A leucine in a loop of butyrophilin-like protein 1, from Cricetulus griseus, meets all three heavy-chain CDRs of the antibody Fv considered here. Beside it, a surface of strands completes the site. Structures and outcomes alike are computed predictions, with no affinity measurements behind them.

Target sequence: MHIRWYRARLTPAVLVFHDGQEQGDVQMPEYRGRTRLVRDAIATGDVTLQIQQVQASDDGLYHCQVTHGFTSQEAVIELCVKGM

Starting Fv: VH: QVQLKQSGAELVRPGASVKLSCKASGYTSTNYLINWLKKRPGQGLEWIARIELAIDHAYYNENFKDKATLTAEKSSSNVYMQLSSLTSEDSAVYFCARETVTDDEDGSYLLGVWGTGTTVTVSS VL: DIVMTQSQKFMSTSGGDRVSITCKTSQNIYDYLAWFQQKPGQSPKLLIYSANRRYTGVSDRFTGSGSGTEFIFTISYAQSEDLADYFCHQYFLSSFTFGAGTKLELK

Predicted starting complex, target first:
């Protein structure tokens, strides 16, 4: 299972999860240490991105790409930061 | 300056396979993606797949899952695309392309760096 | 997949005129739209990104406008060097798609 959370750019990403591990080397520096992939709160196959210490620059669209074997799905979510 | 160098033209028989190469030079970071695209006369470009070298992972267009396979050789900055079970529909120019590496602050993903293309001709 | 439609296959210029090319998309792509130029035997060249922003080194004769599902690419003073194919590209989803192109020809 491969999961990519990204914004305007595919790389570097907001968060990449590949083969059971988060991939810090391909993560945007401004998100390092602030992101977590949550799978426990599951509807099966659903993933949740947690962003800690939310900043004004975090406002906007986020893309989630999930790949199982040969099948990929992509969803887009908007994060609205108040006062922005 | 980043450049993408593609392998030379291929003349192949139906049913065969071909392996195309794309070599990045002028930038040594592995935090980029190499895209492969197909161009046939009178048709728009088709995105085939991309590979992320840093994690050696490929992403495929559903329509090309059974046609194309991407691999990478990190030490040489080479990316390869193998096309299998060739038919006349696979005759095309194949490009590799990647995002720009400029220090622009726009934050957009931009296909600004292109290889020169490799023509594949599947004979009858 | 997001379908990119350029309804005009050909456009003509006599030089010095304004040429506009339309691209429609099958769903909202916000401003994640680029325009490319391609001459025969050459690789595509990025001209416009984010619907209306010129890429580095691109002449101010090339402009883009629109958002959502309808986009326009304009050459304000068409020159012989502008004879080429022009196509739109969406990068809103990672499954990239492209318009079939519009060929700019000399009258």
């Amino acid at each position: 299972m491969h999961i990519r959370w990204y914004r305007a750019r595919l790389t570097p990403a907001v968060l990449v999860f590949h083969d059971g591990q988060e991939q810090g080397d391909v993560q945007m520096p401004e998100y390092r240490g602030r992101t977590r992939l949550v799978r426990d709160a599951i509807a099966t196959g659903d993933v949740t991105l947690q962003i800690q210490q939310v900043q004004a620059s975090d406002d906007g669209l986020y893309h989630c790409q999930v790949t199982h074997g040969f099948t990929s799905q992509e969803a887009v979510i908007e994060l609205c930061v108040k006062g922005m | 300056q980043v450049q993408l160098k593609q392998s030379g033209a291929e003349l192949v028989r139906p049913g065969a396979s071909v392996k195309l190469s794309c070599k990045a030079s002028g930038y040594t970071s592995t935090n980029y993606l190499i895209n492969w695209l197909k161009k046939r006369p009178g048709q728009g470009l088709e995105w085939i797949a991309r590979i992320e070298l840093a994690i050696d992972h490929a992403y495929y267009n559903e329509n090309f899952k059974d046609k194309a396979t991407l691999t990478a050789e990190k030490s040489s900055s080479n990316v390869y695309m193998q096309l299998s079970s060739l038919t006349s529909e696979d005759s095309a120019v194949y490009f590799c392309a990647r995002e720009t590496v400029t220090d622009d602050e726009d934050g957009s993903y931009l296909l600004g760096v292109w290889g020169t293309g490799t023509t594949v001709t599947v004979s009858s | 997949d997001i379908v990119m439609t350029q309804s005009q296959k050909f456009m003509s210029t006599s030089g010095g005129d304004r040429v506009s090319i339309t691209c429609k998309t099958s769903q909202n792509i916000y401003d994640y739209l680029a325009w490319f130029q391609q001459k025969p035997g050459q690789s595509p060249k990025l001209l416009i990104y984010s619907a209306n922003r010129r890429y580095t080194g691109v002449s101010d004769r090339f402009t883009g406008s629109g958002s959502g599902t309808e986009f326009i690419f304009t050459i304000s003073y068409a020159q012989s060097e502008d004879l080429a194919d022009y196509f739109c590209h969406q990068y809103f989803l990672s499954s990239f798609t492209f318009g079939a192109g519009t060929k700019l020809e000399l009258k």

Binder residues carry the prefix H: (heavy) or L: (light), and target residues carry none. Numbering runs sequentially along each chain.

Initially, H:Leu33, H:Arg50 and H:Tyr109 gather around that leucine, Leu10. CDR-H2 lies against His2, Arg4 and His18, with H:Glu52 forming a salt bridge to Arg4, while CDR-L3 meets His63, Gln65 and Glu74. Each design is made from, and compared with, the best so far, called the parent sequence.

Carrying L:F92M + L:S94R, the Fv is predicted to bind far more weakly than the parent sequence. In the parent, L:Phe92 rests on His63 and Val76, and L:Ser94 hydrogen-bonds to Gln65 and Glu74 through its hydroxyl and to Tyr6 and Glu74 through its backbone. The mutant has no reliable modelled placement. Arginine may be too long for the serine's niche, but the lost ring could also matter.

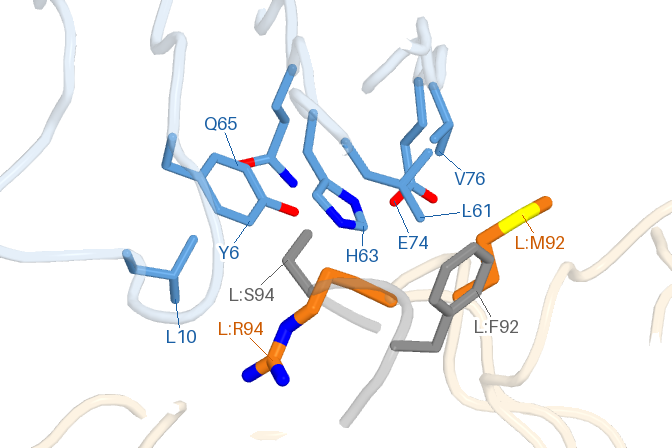
L:S94R + L:F92M, with old side chains gray, new ones orange, and target residues including Tyr6, His63, Gln65 and Glu74 blue. In every panel, a dashed line is a polar contact in that particular model; a bond that most other predictions lack is treated as absent in the text.

Under L:Y30W + L:Y32V, the interface is expected to become neither stronger nor weaker. Tryptophan leans on Leu61 as L:Tyr30 does, and valine gives up only a glancing contact with the same residue. This part of CDR-L1 appears tolerant, and the parent stays.

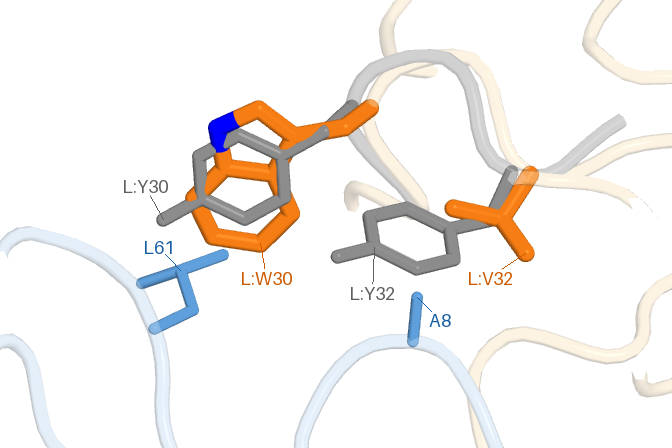
L:Y30W + L:Y32V beside Ala8 and Leu61.

Consider H:L33F + H:I55L + H:D104Q + L:S94R. Relative to the parent sequence, predicted affinity is lowered. Before mutation, H:Leu33 touches Leu10 and Thr11, H:Ile55 touches His18 and Gln23, and H:Asp104 has no lasting partner. The new complex is too uncertain to interpret. Disruption of the L:Ser94 hydrogen bonds is again plausible, although any of the mutations could contribute.

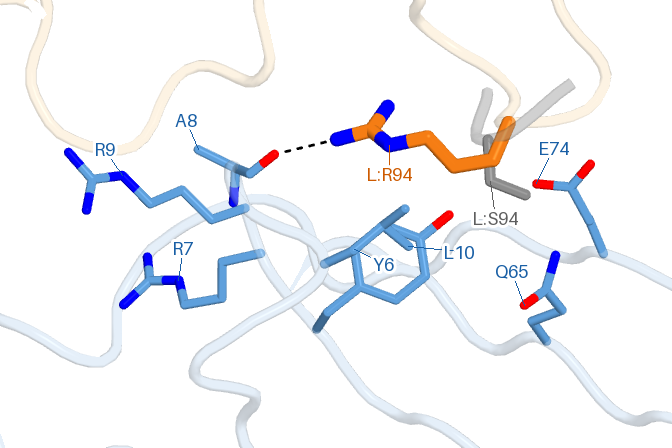
L:S94R near Tyr6, Leu10, Gln65 and Glu74.

Carrying H:L33Q + L:Y30R + L:F92Y + L:L93P, the Fv is expected to be a far weaker binder. No dependable arrangement emerges, so only the old contacts offer clues. More polar groups replace those lying on Leu10, Leu61 and Val76. Proline, replacing the leucine against Glu74, may also distort a CDR-L3 backbone that hydrogen-bonds to the target on either side.

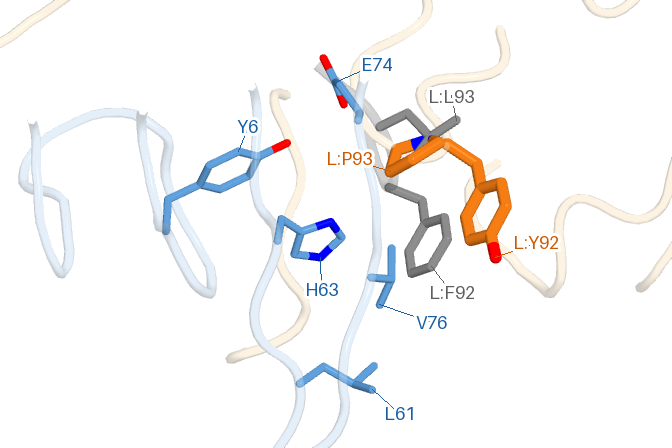
L:L93P + L:F92Y near His63, Glu74 and Val76.

Under H:A54D + H:G107A + H:S108Y + L:F92R, the modelled interface becomes much weaker. The original heavy-chain residues only graze Val26, Ala8 and Arg9, whereas L:Phe92 covers His63 and Val76. Burying a charge there could be costly, but the mutant cannot be placed with confidence and the cause remains open.

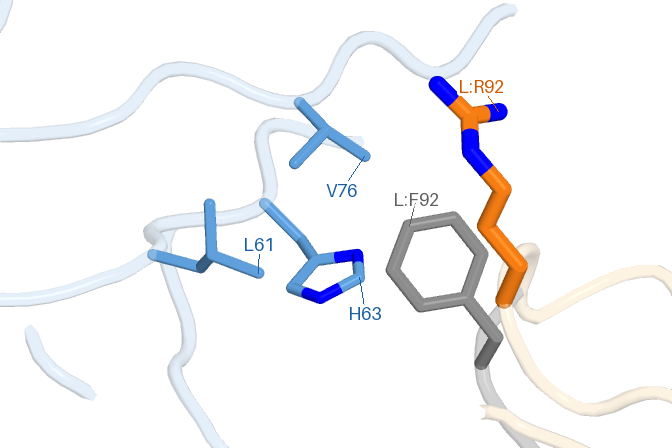
L:F92R beside Leu61, His63 and Val76.

Consider H:Y59K + L:L93Y. The computed affinity falls below that of the parent sequence. H:Tyr59 hydrogen-bonds to His2 and Arg4 and lies against His2 and Gln65; lysine keeps only the Gln65 contact. L:Tyr93 meets Glu74 as leucine does. A positive charge near Arg4 may be unwelcome, or the larger ring may suit CDR-L3 poorly.

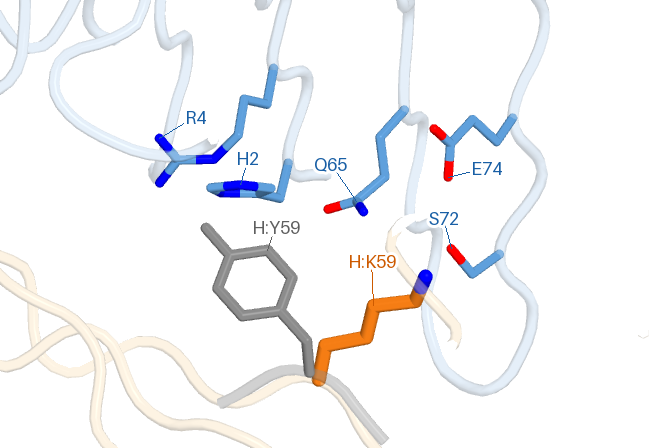
H:Y59K near His2, Arg4 and Gln65.

Carrying H:H57F + H:S108P, the Fv is predicted to be a stronger binder. In CDR-H2, phenylalanine retains the histidine's contacts with His2 and His18 and also reaches Thr67. In CDR-H3, where serine merely brushes Ala8, the proline backbone accepts a hydrogen bond from Arg9. H:Tyr60 also settles against Phe70. A less polar ring and a stiffer loop may both help, and this design becomes the parent sequence.

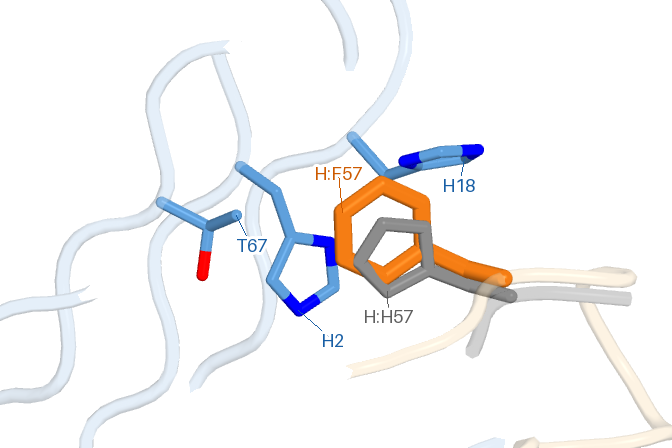
H:H57F beside His2, His18 and Thr67.

Under L:L93N + L:S94N, the interface is predicted to become far weaker. L:Asn93 only skims Tyr6 and Glu74, losing the leucine's packing. L:Asn94 still hydrogen-bonds to Tyr6 and Gln65 and keeps a backbone bond to Glu74, but lacks the serine's side-chain bond to Glu74 and its contact with Leu10. Polarity alone seems insufficient here; size and geometry probably matter too.

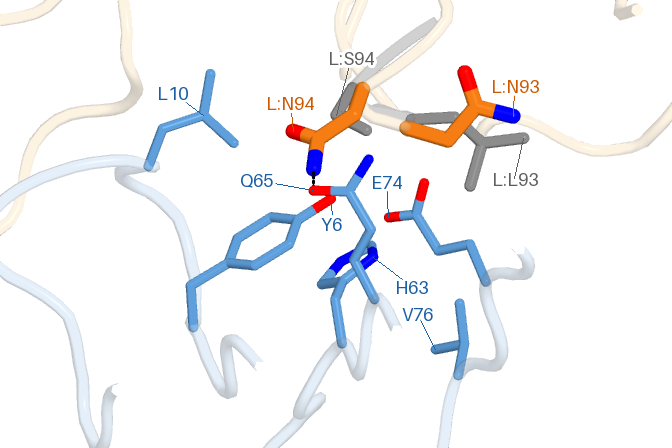
L:S94N + L:L93N near Tyr6, Leu10, Gln65 and Glu74.

Consider H:Y59F + H:E99D. Predicted affinity is essentially unchanged, and neither mutation is kept. Without its hydroxyl, the ring loses the bonds to His2 and Arg4 and rests on Gln65 and Ser72. The shorter aspartate loses the salt bridge that H:Glu99 makes with Arg9. These polar contacts may contribute little overall, perhaps because water can replace them.

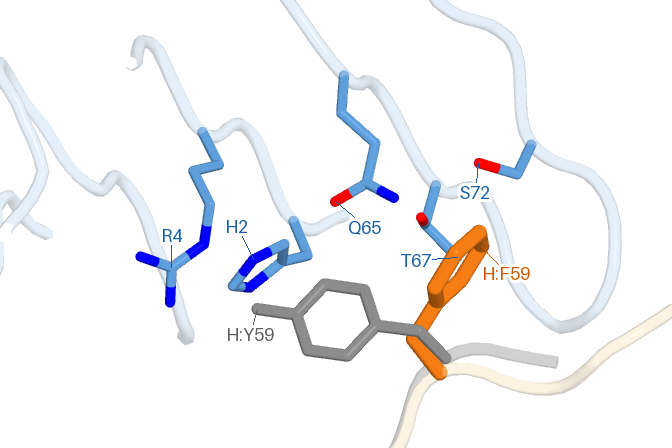
H:Y59F near His2, Arg4, Gln65 and Ser72.

Carrying H:A54K + H:D104E + H:G107S + H:Y109T, the Fv is expected to bind more strongly. Lysine stretches along Asp25 and Val26, where alanine scarcely reaches. H:Ser107 offers Arg9 a side-chain hydrogen bond in place of glycine's backbone bond, and H:Glu104 just reaches that arginine. H:Thr109 exchanges tyrosine's packing on Leu10 for a hydrogen bond to its backbone. A better polar fit to these target loops is a reasonable inference, though no single mutation can claim it. All four enter the parent sequence.

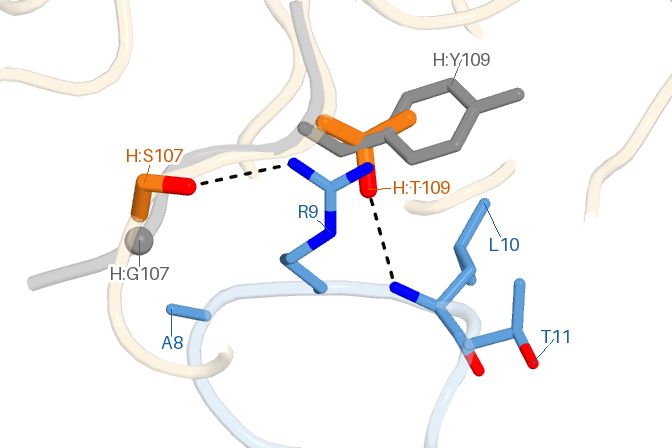
H:Y109T + H:G107S beside Ala8, Arg9, Leu10 and Thr11.

Under H:R50K + L:S94R, the computed interface becomes far weaker. Both original residues touch Leu10, and the mutant finds no trustworthy placement. L:S94R has now fared poorly with three different sets of companions, which suggests that this position needs a small residue, although the mutation is never seen alone.

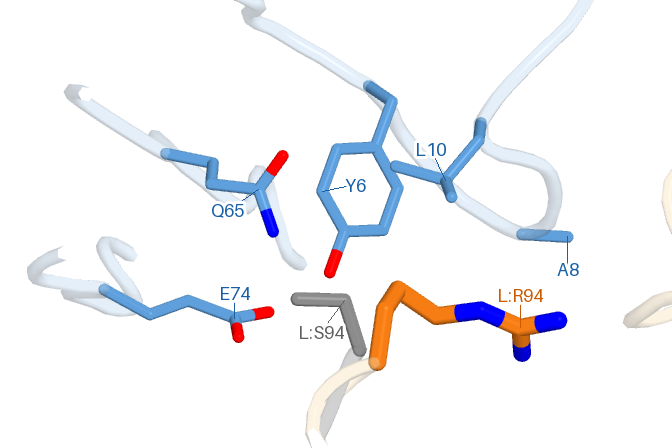
L:S94R near Tyr6, Ala8, Leu10, Gln65 and Glu74.

Consider H:E105D + L:Y30H. Modelled affinity is neither appreciably raised nor lowered, so the parent stands. H:Glu105 touches Pro12 but sits near the like-charged Glu30; aspartate withdraws from both, and the effects may cancel. Histidine supplies yet another ring that can rest on Leu61.

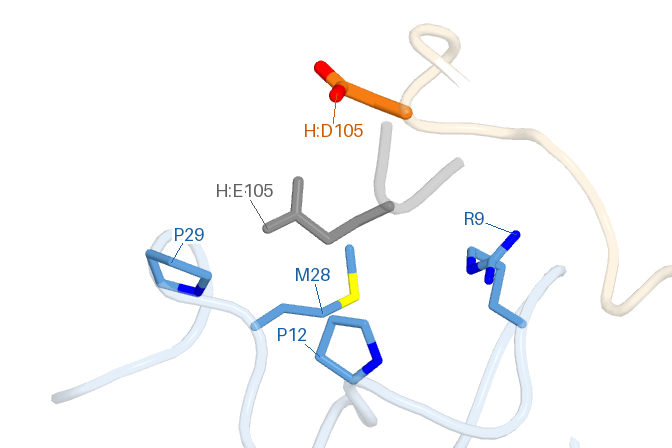
H:E105D near Arg9, Pro12, Met28 and Pro29.

Carrying H:Y59S + L:Y91N, the Fv is predicted to bind more strongly. Serine surrenders the tyrosine's bonds to His2 and Arg4 and only grazes Gln65 and Ser72, while neither L:Tyr91 nor L:Asn91 steadily touches the target. Elsewhere, the backbones of H:Glu104 and H:Ser107 gain bonds to Arg9, and L:Tyr32 meets Ala8, although other contacts, including the H:Glu99 salt bridge, disappear. The local contacts do not explain the gain; smaller side chains may let the loops resettle. This design becomes the parent sequence.

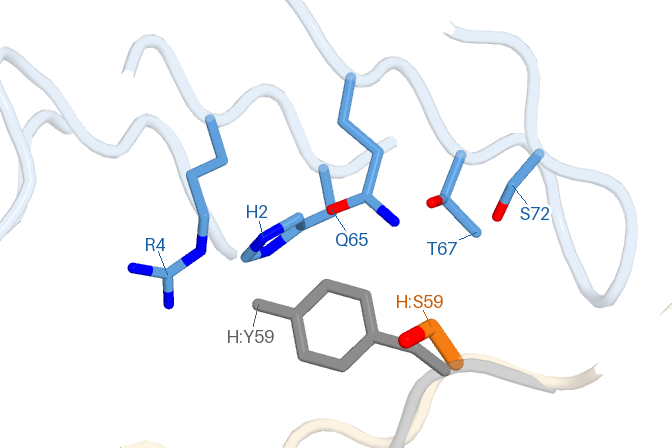
H:Y59S near His2, Arg4, Gln65 and Ser72.

Under H:S29F + L:D31N, the interface is expected to remain about as strong. Neither CDR1 position holds a contact before or after mutation. H:Glu52 gains contact with Val26 and H:Lys54 bonds to the Asp25 backbone, without evident benefit, and the parent is retained.

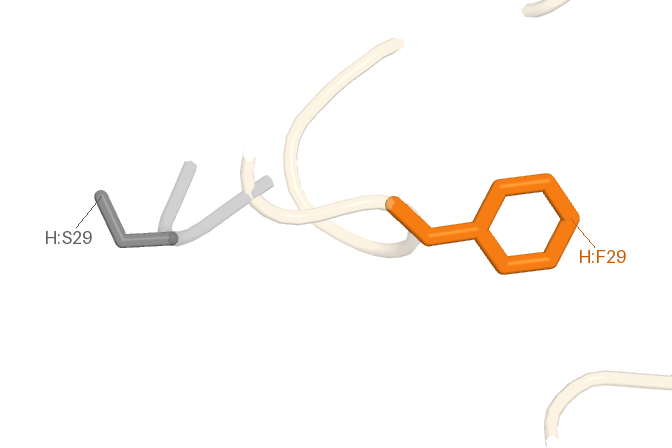
H:S29F, with the old binder laid onto the new pose and no target residue close enough to draw.

Consider H:F57Q + H:T109I. Relative to the parent sequence, predicted affinity is greatly lowered. Glutamine keeps His2 and His18 but loses Thr67. Isoleucine lies against Arg9 and Leu10 and makes a main-chain bond with Ala8, yet has no hydroxyl for the Leu10 backbone. The H:Glu104 bond to Arg9 and the L:Tyr32 contact with Ala8 also vanish. The missing ring, the missing hydroxyl or both may be responsible.

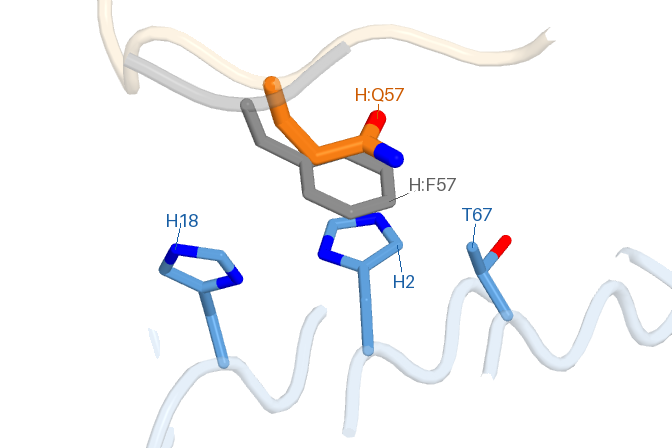
H:F57Q beside His2, His18 and Thr67.

Carrying H:F57Y + H:S107I, the Fv is predicted to bind much like the parent sequence, which stays. Tyrosine preserves the ring against His2 and His18 and hydrogen-bonds to Thr67. H:Ile107 keeps the bond to Arg9, presumably because that bond now comes from the backbone and needs no hydroxyl.

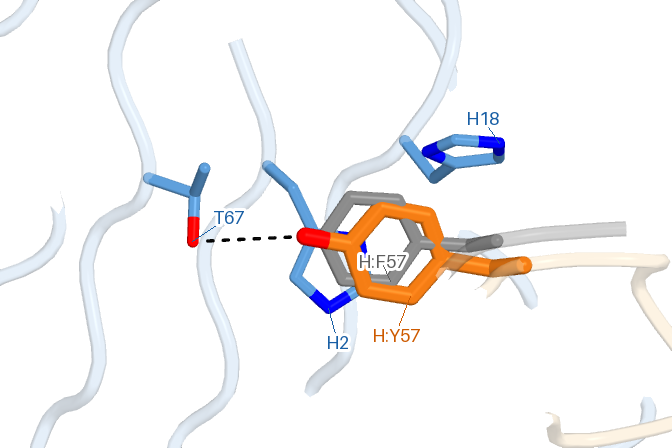
H:F57Y beside His2, His18 and Thr67.

Under H:Y32W + H:R50E + H:K54N + H:S107F, the modelled interface becomes much weaker. Tryptophan loses a faint contact with Thr11, and H:Glu50 bonds to Gln65 instead of covering Leu10. The shorter H:Asn54 hardly reaches Asp25 and Val26, while H:Phe107 loses the backbone bond to Arg9. New hydrogen bonds to His2 and Thr11 elsewhere apparently cannot offset this loosening along the target loops.

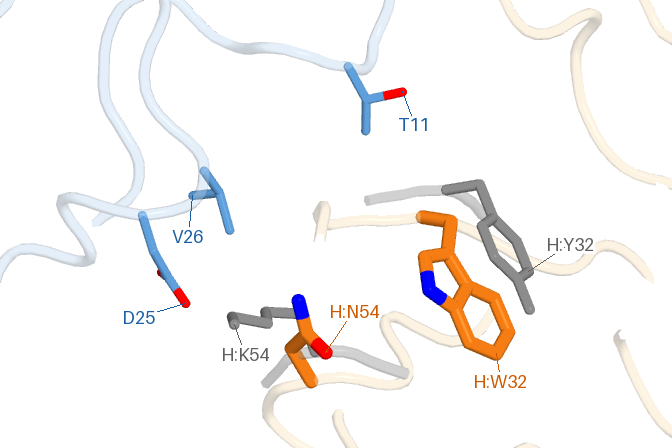
H:K54N + H:Y32W near Thr11, Asp25 and Val26.

The best design overall carries H:A54K + H:H57F + H:Y59S + H:D104E + H:G107S + H:S108P + H:Y109T + L:Y91N, and is predicted to bind far better than the starting Fv.

Final sequence: VH: QVQLKQSGAELVRPGASVKLSCKASGYTSTNYLINWLKKRPGQGLEWIARIELKIDFASYNENFKDKATLTAEKSSSNVYMQLSSLTSEDSAVYFCARETVTDEEDSPTLLGVWGTGTTVTVSS VL: DIVMTQSQKFMSTSGGDRVSITCKTSQNIYDYLAWFQQKPGQSPKLLIYSANRRYTGVSDRFTGSGSGTEFIFTISYAQSEDLADYFCHQNFLSSFTFGAGTKLELK

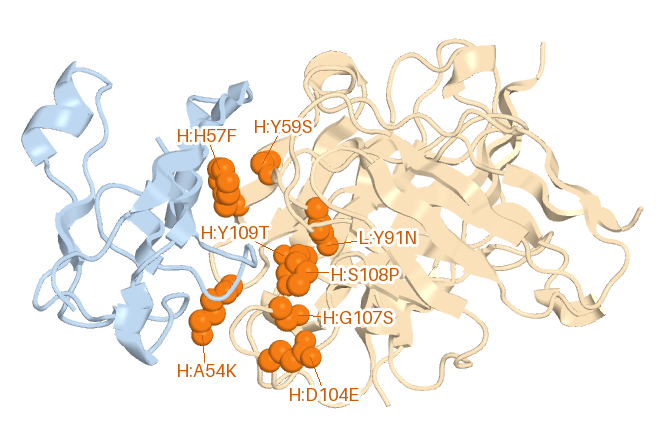
The final complex, with the target pale blue, the binder pale orange, and side chains that differ from the start as orange spheres.

Against this target's strands, the predictions favor an aromatic ring, H:Phe57 or tyrosine, over His2, His18 and Thr67, with H:Glu52 paired to Arg4. They also favor keeping the nonpolar L:Phe92 and L:Leu93 beside a small L:Ser94 that bonds to Tyr6, Gln65 and Glu74. Along the target loops, the preferred design holds Leu10 with H:Leu33 and H:Arg50, bonds to its backbone through H:Thr109, offers Arg9 the backbone of a proline-containing CDR-H3, and reaches Asp25 and Val26 with the long H:Lys54. The smaller H:Ser59 and L:Asn91 are favored as a pair, and other rings can stand in for L:Tyr30.

The predictions discourage enlarging L:Ser94, replacing L:Phe92 or L:Leu93 with polar residues, removing the ring of H:Phe57, and disturbing the packing around Leu10. Because every design combines mutations, these preferences are firmer for groups of residues than for any one alone.